Nanobody side chains against a DUF3368 domain-containing protein

This site on a DUF3368 domain-containing protein poses a mixed chemical problem. It offers a loop with exposed backbone and several hydrophobic side chains, set among flexible lysines and arginines. A binder has to cover the nonpolar surface without stranding charges or hydrogen-bonding groups away from water.

Target sequence: MISNTSPLILLSKLGKLAILKDLFNNITISKEVQEEVITPNRADAQTIQEAINQNWIKVKESKTKKDLGLGKGENSVILLAHEKKDTLIIDDAAGVKMARSLGIPILRTTSVFFLALKKNLINKEQTIKLLNKLIEEGYYIAPKHYTRLLDKLREK

Starting nanobody (VHH): QVQLQESGGGSVQPGGSLTLSCAASGYDFSELVMGWFRQAPGKENEGVAAISLNGAFTTYADSVKGRFTISRDNAKDTVYLRMNSLKPEDTAIYYCASNLDGYLGFELFDYWGQGTQVTVSS

Co-folded model of the target and the binder:
């Protein structure tokens, strides 16, 4: 399991970074993503740095150095996910489109919550609260997509 | 809305082969992760195989590894399951499934076909 920058920051801001450890035991990031998440002036950076120090967030570098026309973090984790044949946690529309064109399996941050719900790490009420907190943190969800997510909760 | 229709089910002798097909409609097939599930008599539904958007990534249940092959043809909006070396324990209703999330694991499949029966007996 490989993660881009924004899922880590969002989950850390929600106090839910540890969900990734509970679901996957460990995750991998690139050096470029590490640089992006380790901003000295943010509380979420300390939580992510501690996860790196505890070795459940692992830092690796892709062998391929191809320019995909994306930000450095996204570019690096797409190449790494492709090389490792692994799933990429990513939310940005351009990054998602690129990952999909390469056939890389993805998870969005919202999908992480549904996977956690399916594994009984969180309940339906907690899932709704986390989705709403994502929106409050500035995560964009199209209205039709939000309705579909709520419908999935009613069925589960 | 995604619509899925399985075909190719039937009866076959142990050691035989069968290929299932699933036609998709109502969504851009190139954006669907596709999978196959099965439910044997008296058992729970289980994931069999899944395939990524361009076919580059696949996953299989351990019980079918080396015997089953999932593939897709995005020009025909169709996913396939080629089943070789069939055993009586492969007898089940086989379901085509898809998800919009892009996740390859069996946990997040949302859209399901009607199922097709596969029977392996002498």
């Amino acid at each position: 399991m490989i993660s881009n920058t924004s899922p880590l920051i969002l989950l850390s801001k929600l106090g839910k970074l540890a969900i990734l450890k509970d679901l996957f035991n460990n995750i991998t990031i690139s050096k470029e993503v590490q640089e992006e998440v380790i901003t000295p002036n943010r509380a979420d950076a300390q939580t992510i740095q501690e996860a790196i120090n505890q070795n459940w967030i692992k830092v690796k570098e892709s062998k391929t150095k191809k320019d995909l026309g994306l930000g450095k973090g996204e570019n690096s984790v797409i190449l790494l996910a492709h090389e490792k044949k692994d799933t990429l946690i990513i939310d940005d529309a351009a990054g998602v489109k690129m990952a999909r064109s390469l056939g890389i399996p993805i998870l969005r941050t919202t999908s992480v919550f549904f996977l956690a719900l399916k594994k009984n790490l969180i309940n339906k009420e907690q899932t709704i609260k986390l989705l709403n907190k994502l929106i409050e943190e500035g995560y964009y969800i199209a209205p039709k997509h939000y309705t579909r997510l709520l419908d999935k909760l009613r069925e589960k | 809305q995604v619509q899925l229709q399985e075909s190719g089910g039937g009866s076959v002798q142990p050691g035989g082969s069968l290929t299932l097909s699933c036609a998709a409609s109502g969504y851009d097939f190139s954006e669907l992760v596709m999978g196959w599930f099965r439910q044997a008599p008296g058992k729970e539904n289980e994931g069999v195989a899944a395939i990524s958007l361009n076919g580059a990534f696949t996953t299989y249940a351990d019980s079918v590894k080396g015997r089953f092959t999932i593939s897709r043809d995005n020009a025909k909006d169709t996913v396939y399951l080629r089943m070789n070396s069939l055993k009586p324990e492969d007898t089940a209703i086989y379901y085509c499934a898809s998800n919009l999330d892009g996740y390859l694991g069996f946990e997040l499949f949302d859209y399901w076909g009607q199922g097709t029966q596969v029977t392996v007996s002498s």

Numbering runs sequentially along each chain, with no antibody scheme. The interfaces are computed models, and every effect on binding is predicted from them rather than measured.

At the start, the binder's CDR2 and CDR3 lie against the target loop from G103 to L107. CDR3 also reaches target F114, L115, K119, R148 and K152, while E31 in CDR1 pairs with target R100. Each design is made from the running best, initially this nanobody.

The first swap is F57I in CDR2, where the phenylalanine rests on target K85, G103, I104 and P105. The resulting design is predicted to bind more loosely than the running best. Isoleucine keeps K85 and P105 but loses the others, and binder S52 and D101 lose their links to target G103 and K152, respectively. A flat ring probably covers this loop better than a short, branched chain.

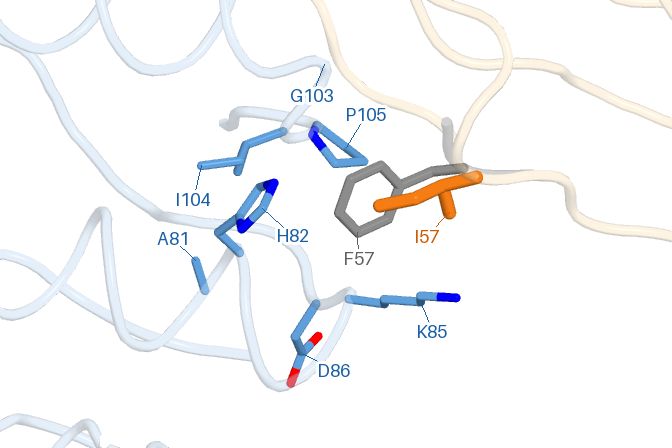
F57I beside target K85, G103, I104 and P105, with the old side chain gray, the new one orange and target residues blue. The close-ups each come from a single predicted structure, whose polar contacts are dashed; the text follows the consensus of the predictions, so the two can differ.

F57L/L104G replaces the same ring along with a CDR3 leucine that touches target P105. Checked in silico, it looks like a large downgrade. No reliable bound arrangement emerges. Both swaps take surface away from around P105, a plausible cause, though their shares cannot be separated.

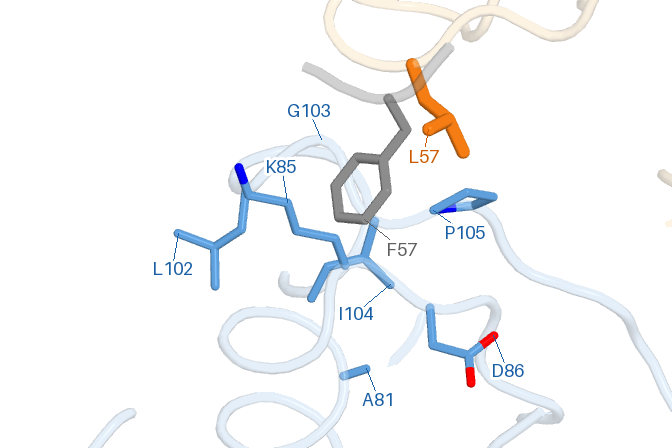
F57L near target K85, G103, I104 and P105.

L100R/D101Y changes CDR3, where L100 touches target R148 and hydrogen-bonds through its backbone to target R100, and D101 forms salt bridges with target R148 and K152. The predicted hold is far looser. The model cannot place the binder with confidence. Removing an acid and adding a base probably makes a poor match for this positive patch.

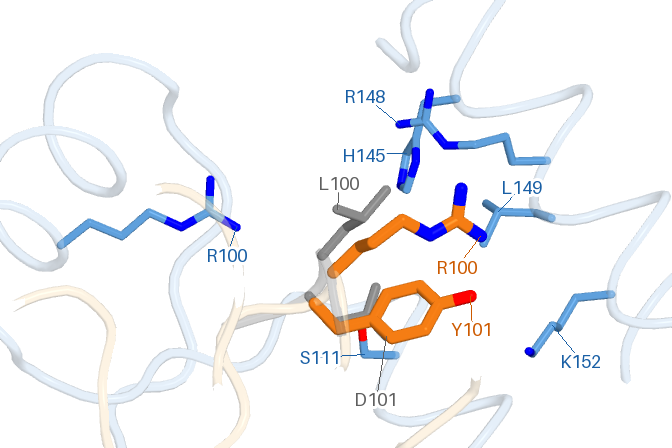
L100R/D101Y among target R100, R148 and K152.

D101P/D110Q replaces binder D101, paired with target R148 and K152, and binder D110, paired with K152. The result is expected to be a far looser binder than the running best. Its contacts are uncertain, but neither new residue can form a salt bridge, and proline may also distort CDR3.

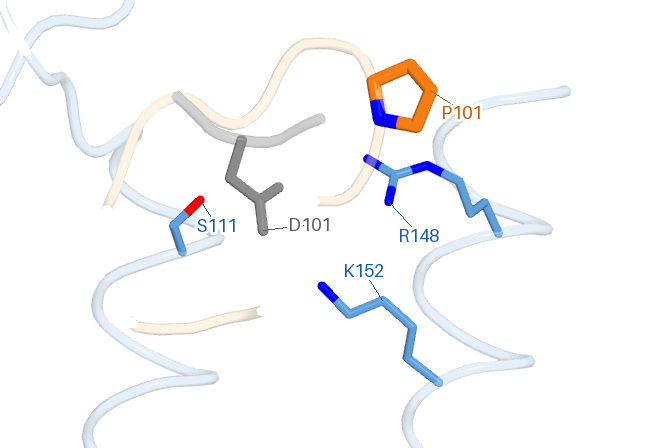
D101P laid onto the earlier design's pose, near target S111, R148 and K152.

In G102E/D110N, the binder glycine being replaced shares a backbone hydrogen bond with target I106, and the aspartate pairs with target K152. The computation points to a large downgrade, with no dependable pose. A side chain at 102 may obstruct the close approach of the backbones, while asparagine gives up a complementary charge.

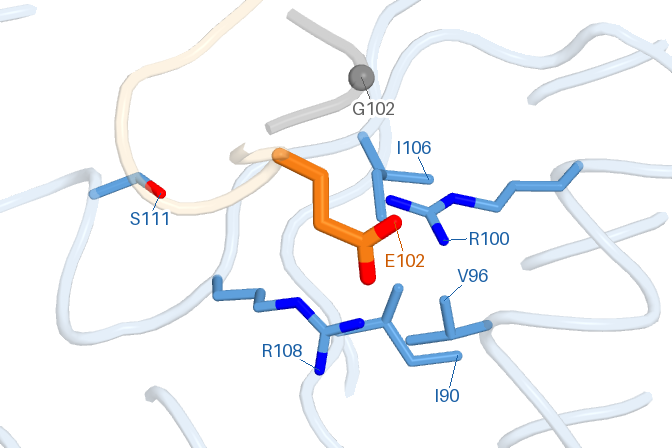
G102E laid onto the earlier design's pose, near target V96, R100, I106 and R108.

S30D/L53W alters a CDR1 serine with no steady target contact and a CDR2 leucine lying against target R100. The modelled hold is tighter, and both swaps enter the running best. W53 spreads across target A99, R100 and I106, while D30 only grazes R100. Binder E31 now leans on R100, and binder N54 and D101 gain hydrogen bonds to target S101 and R108, respectively, although binder L100 loses its bond to R100. The broad indole is the likelier contributor, but neither swap is tested alone.

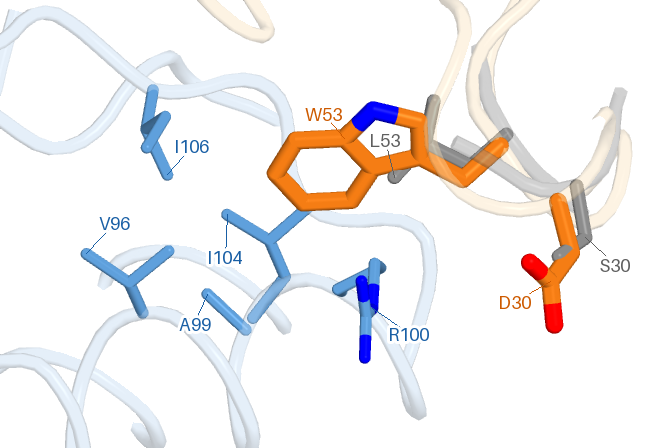
S30D/L53W beside target A99, R100 and I106.

L104W replaces the CDR3 leucine that sits against target P105. This design is predicted to bind far more loosely than the running best. It has no trustworthy pose to inspect, but the space beside P105 may be too small for an indole.

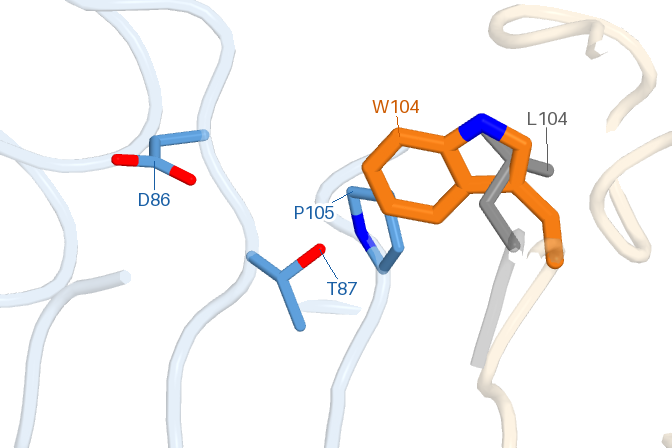
L104W near target D86, T87 and P105.

G102A/E107L changes the binder glycine bonded to target I106 and a CDR3 glutamate that touches target L115 and pairs with K119. In silico, this looks like a large downgrade. The binder finds no convincing placement. Leucine cannot keep the salt bridge, and even a methyl group at 102 may be unwelcome; either could account for the loss.

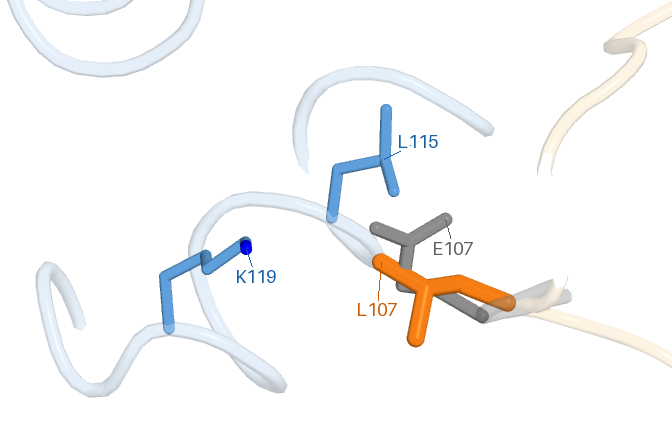
E107L laid onto the earlier design's pose, beside target L115 and K119.

W53K exchanges the binder indole covering target A99, R100 and I106 for lysine. The predicted hold is far looser, and the new contacts are unresolved. Lysine probably sacrifices broad nonpolar packing while bringing a positive charge up to the target's arginine.

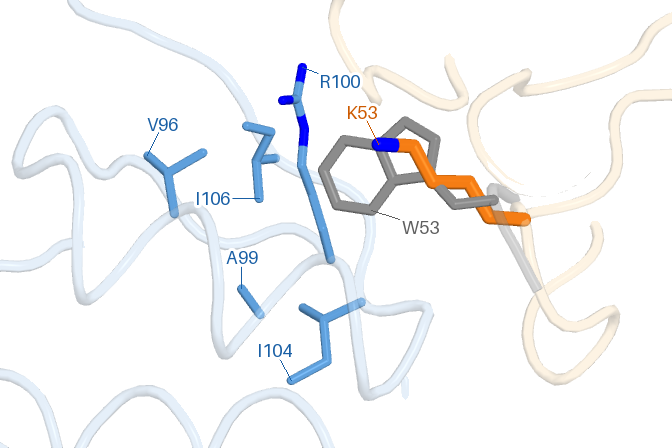
W53K near target A99, R100 and I106.

W53D/L100E puts acids in place of that same indole and the binder leucine touching target R148. The resulting design is computed to be a far looser binder. Both acids do form salt bridges, D53 with target R100 and E100 with target R148. However, the packing on target A99 and I106 disappears, as do the hydrogen bonds from binder S52 and N54 to the target backbone. Exposed charge pairs seem a poor trade for a well-seated CDR2.

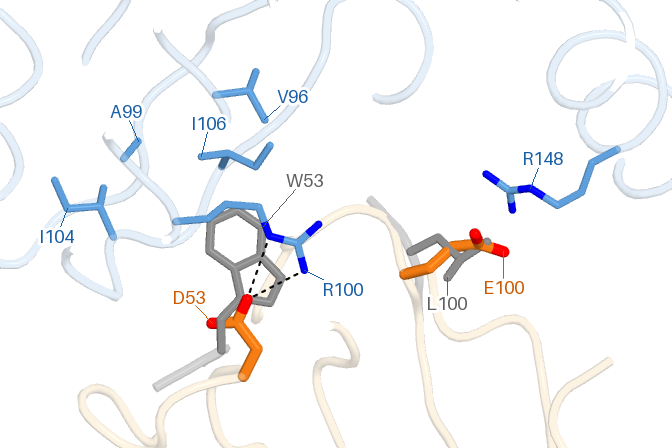
W53D/L100E among target A99, R100, I106 and R148.

D110E lengthens a CDR3 acid that, in the running best, pairs with target R148 and K152. Checked computationally, it looks like an upgrade, and it is carried forward. E110 pairs with R148 alone, so the contacts do not explain the gain. The extra methylene may allow a less strained salt bridge.

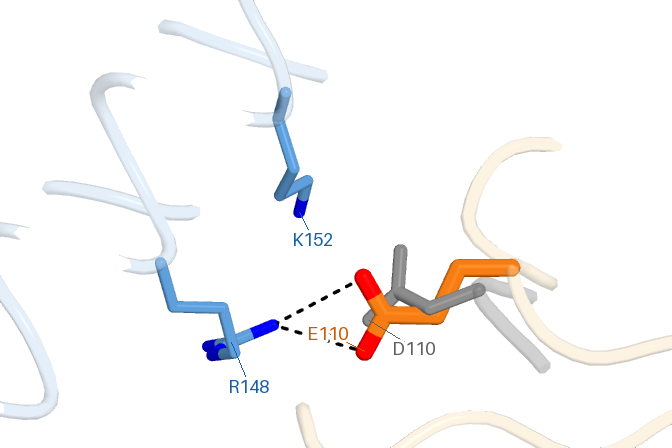
D110E beside target R148 and K152.

L108F replaces a CDR3 leucine resting on target F114. The hold is predicted to loosen. The ring touches target S111 and L115 as well as F114, but binder D101 loses a hydrogen bond to S111. The added bulk may displace a useful polar contact, so touching more of the target need not help.

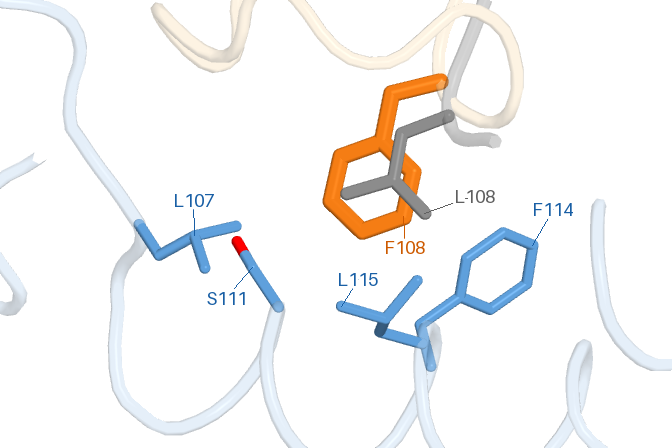
L108F near target S111, F114 and L115.

L100F/G102P changes the binder leucine against target R148 and the glycine bonded to target I106. The design is expected to bind far more loosely than the running best. No clear bound geometry emerges. Proline lacks an amide hydrogen and restricts the backbone, so it could disrupt the pairing with I106, though the phenylalanine may also contribute.

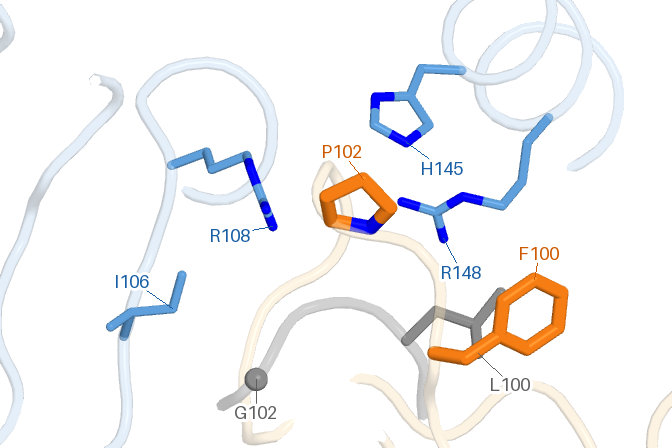
L100F/G102P laid onto the earlier design's pose, near target I106, R108 and R148.

G102I changes only that glycine, the backbone partner of target I106. In silico, it is a large downgrade, again without a reliable pose. Here the loss belongs to position 102 alone. A need for glycine's small size or backbone freedom would fit this result and the designs carrying glutamate, alanine or proline there.

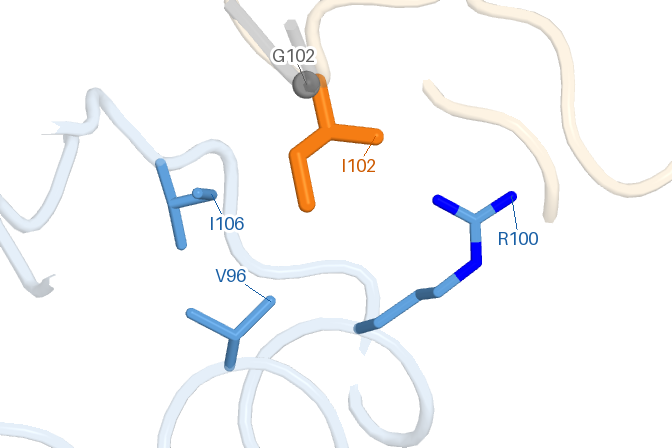
G102I near target V96, R100 and I106.

N54T/L104T replaces a CDR2 asparagine hydrogen-bonded to the backbone of target S101 and the CDR3 leucine on target P105. The predicted hold is tighter, and both swaps join the running best. T54 lies against target G103 in place of the earlier hydrogen bond, T104 retains P105, and binder F57 extends its contact to target D86. Compact side chains may let both loops settle more snugly, but neither swap can take the credit alone.

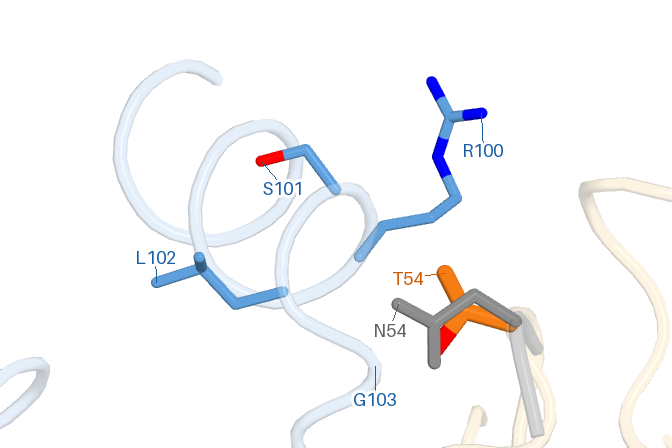
N54T beside target S101 and G103.

Y103F/L108G alters two CDR3 residues: Y103 contacts target T87, L107 and L115 and pairs backbones with I106, while L108 lies on target F114 and L115. The result is predicted to be a far looser binder than the running best. Its placement is uncertain. Glycine probably leaves the hydrophobic patch uncovered, and the separate cost of losing the tyrosine hydroxyl is unknown.

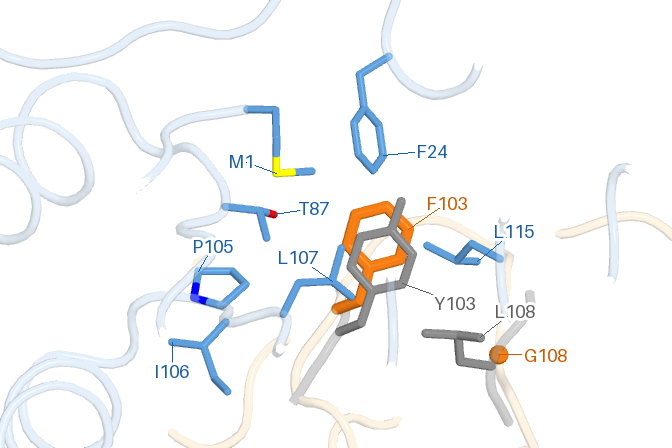
Y103F/L108G near target T87, I106, L107 and L115.

The best design overall carries S30D/L53W/N54T/L104T/D110E. Its interface is modelled with confidence, and it is predicted to bind far better than the starting nanobody.

Final sequence: QVQLQESGGGSVQPGGSLTLSCAASGYDFDELVMGWFRQAPGKENEGVAAISWTGAFTTYADSVKGRFTISRDNAKDTVYLRMNSLKPEDTAIYYCASNLDGYTGFELFEYWGQGTQVTVSS

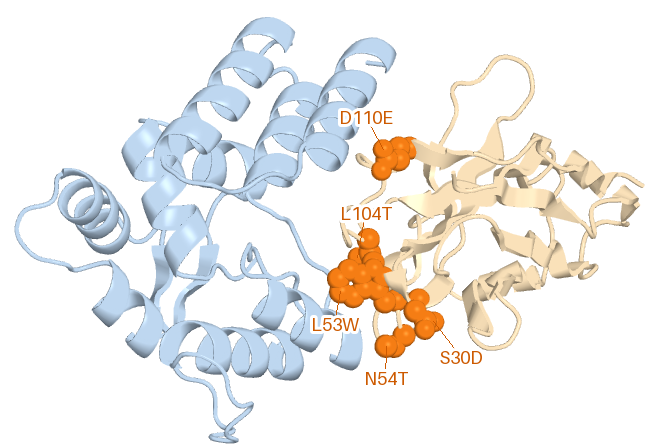
The whole final complex, with the target pale blue, the binder pale orange and side chains that differ from the start as orange spheres.

The predictions favor a binder whose G102 and Y103 pair backbones with target I106, with aromatic side chains covering the surface nearby: W53 over target A99, R100 and I106, F57 across target G103 to P105, and Y103 against target L107 and L115. They favor leucine at binder 108 over phenylalanine, and threonines at 54 and 104 as a pair. Acids at binder 101, 107 and 110 meet target K152, K119 and R148, respectively, with glutamate preferred to aspartate at 110, although the evidence against removing these acids comes only from combined swaps. The same caution applies to keeping binder L100. On the binder, the predictions argue against replacing glycine at 102, placing a charge at 53, trading the ring at 57 for an aliphatic chain, or putting a bulky ring at 104 or 108.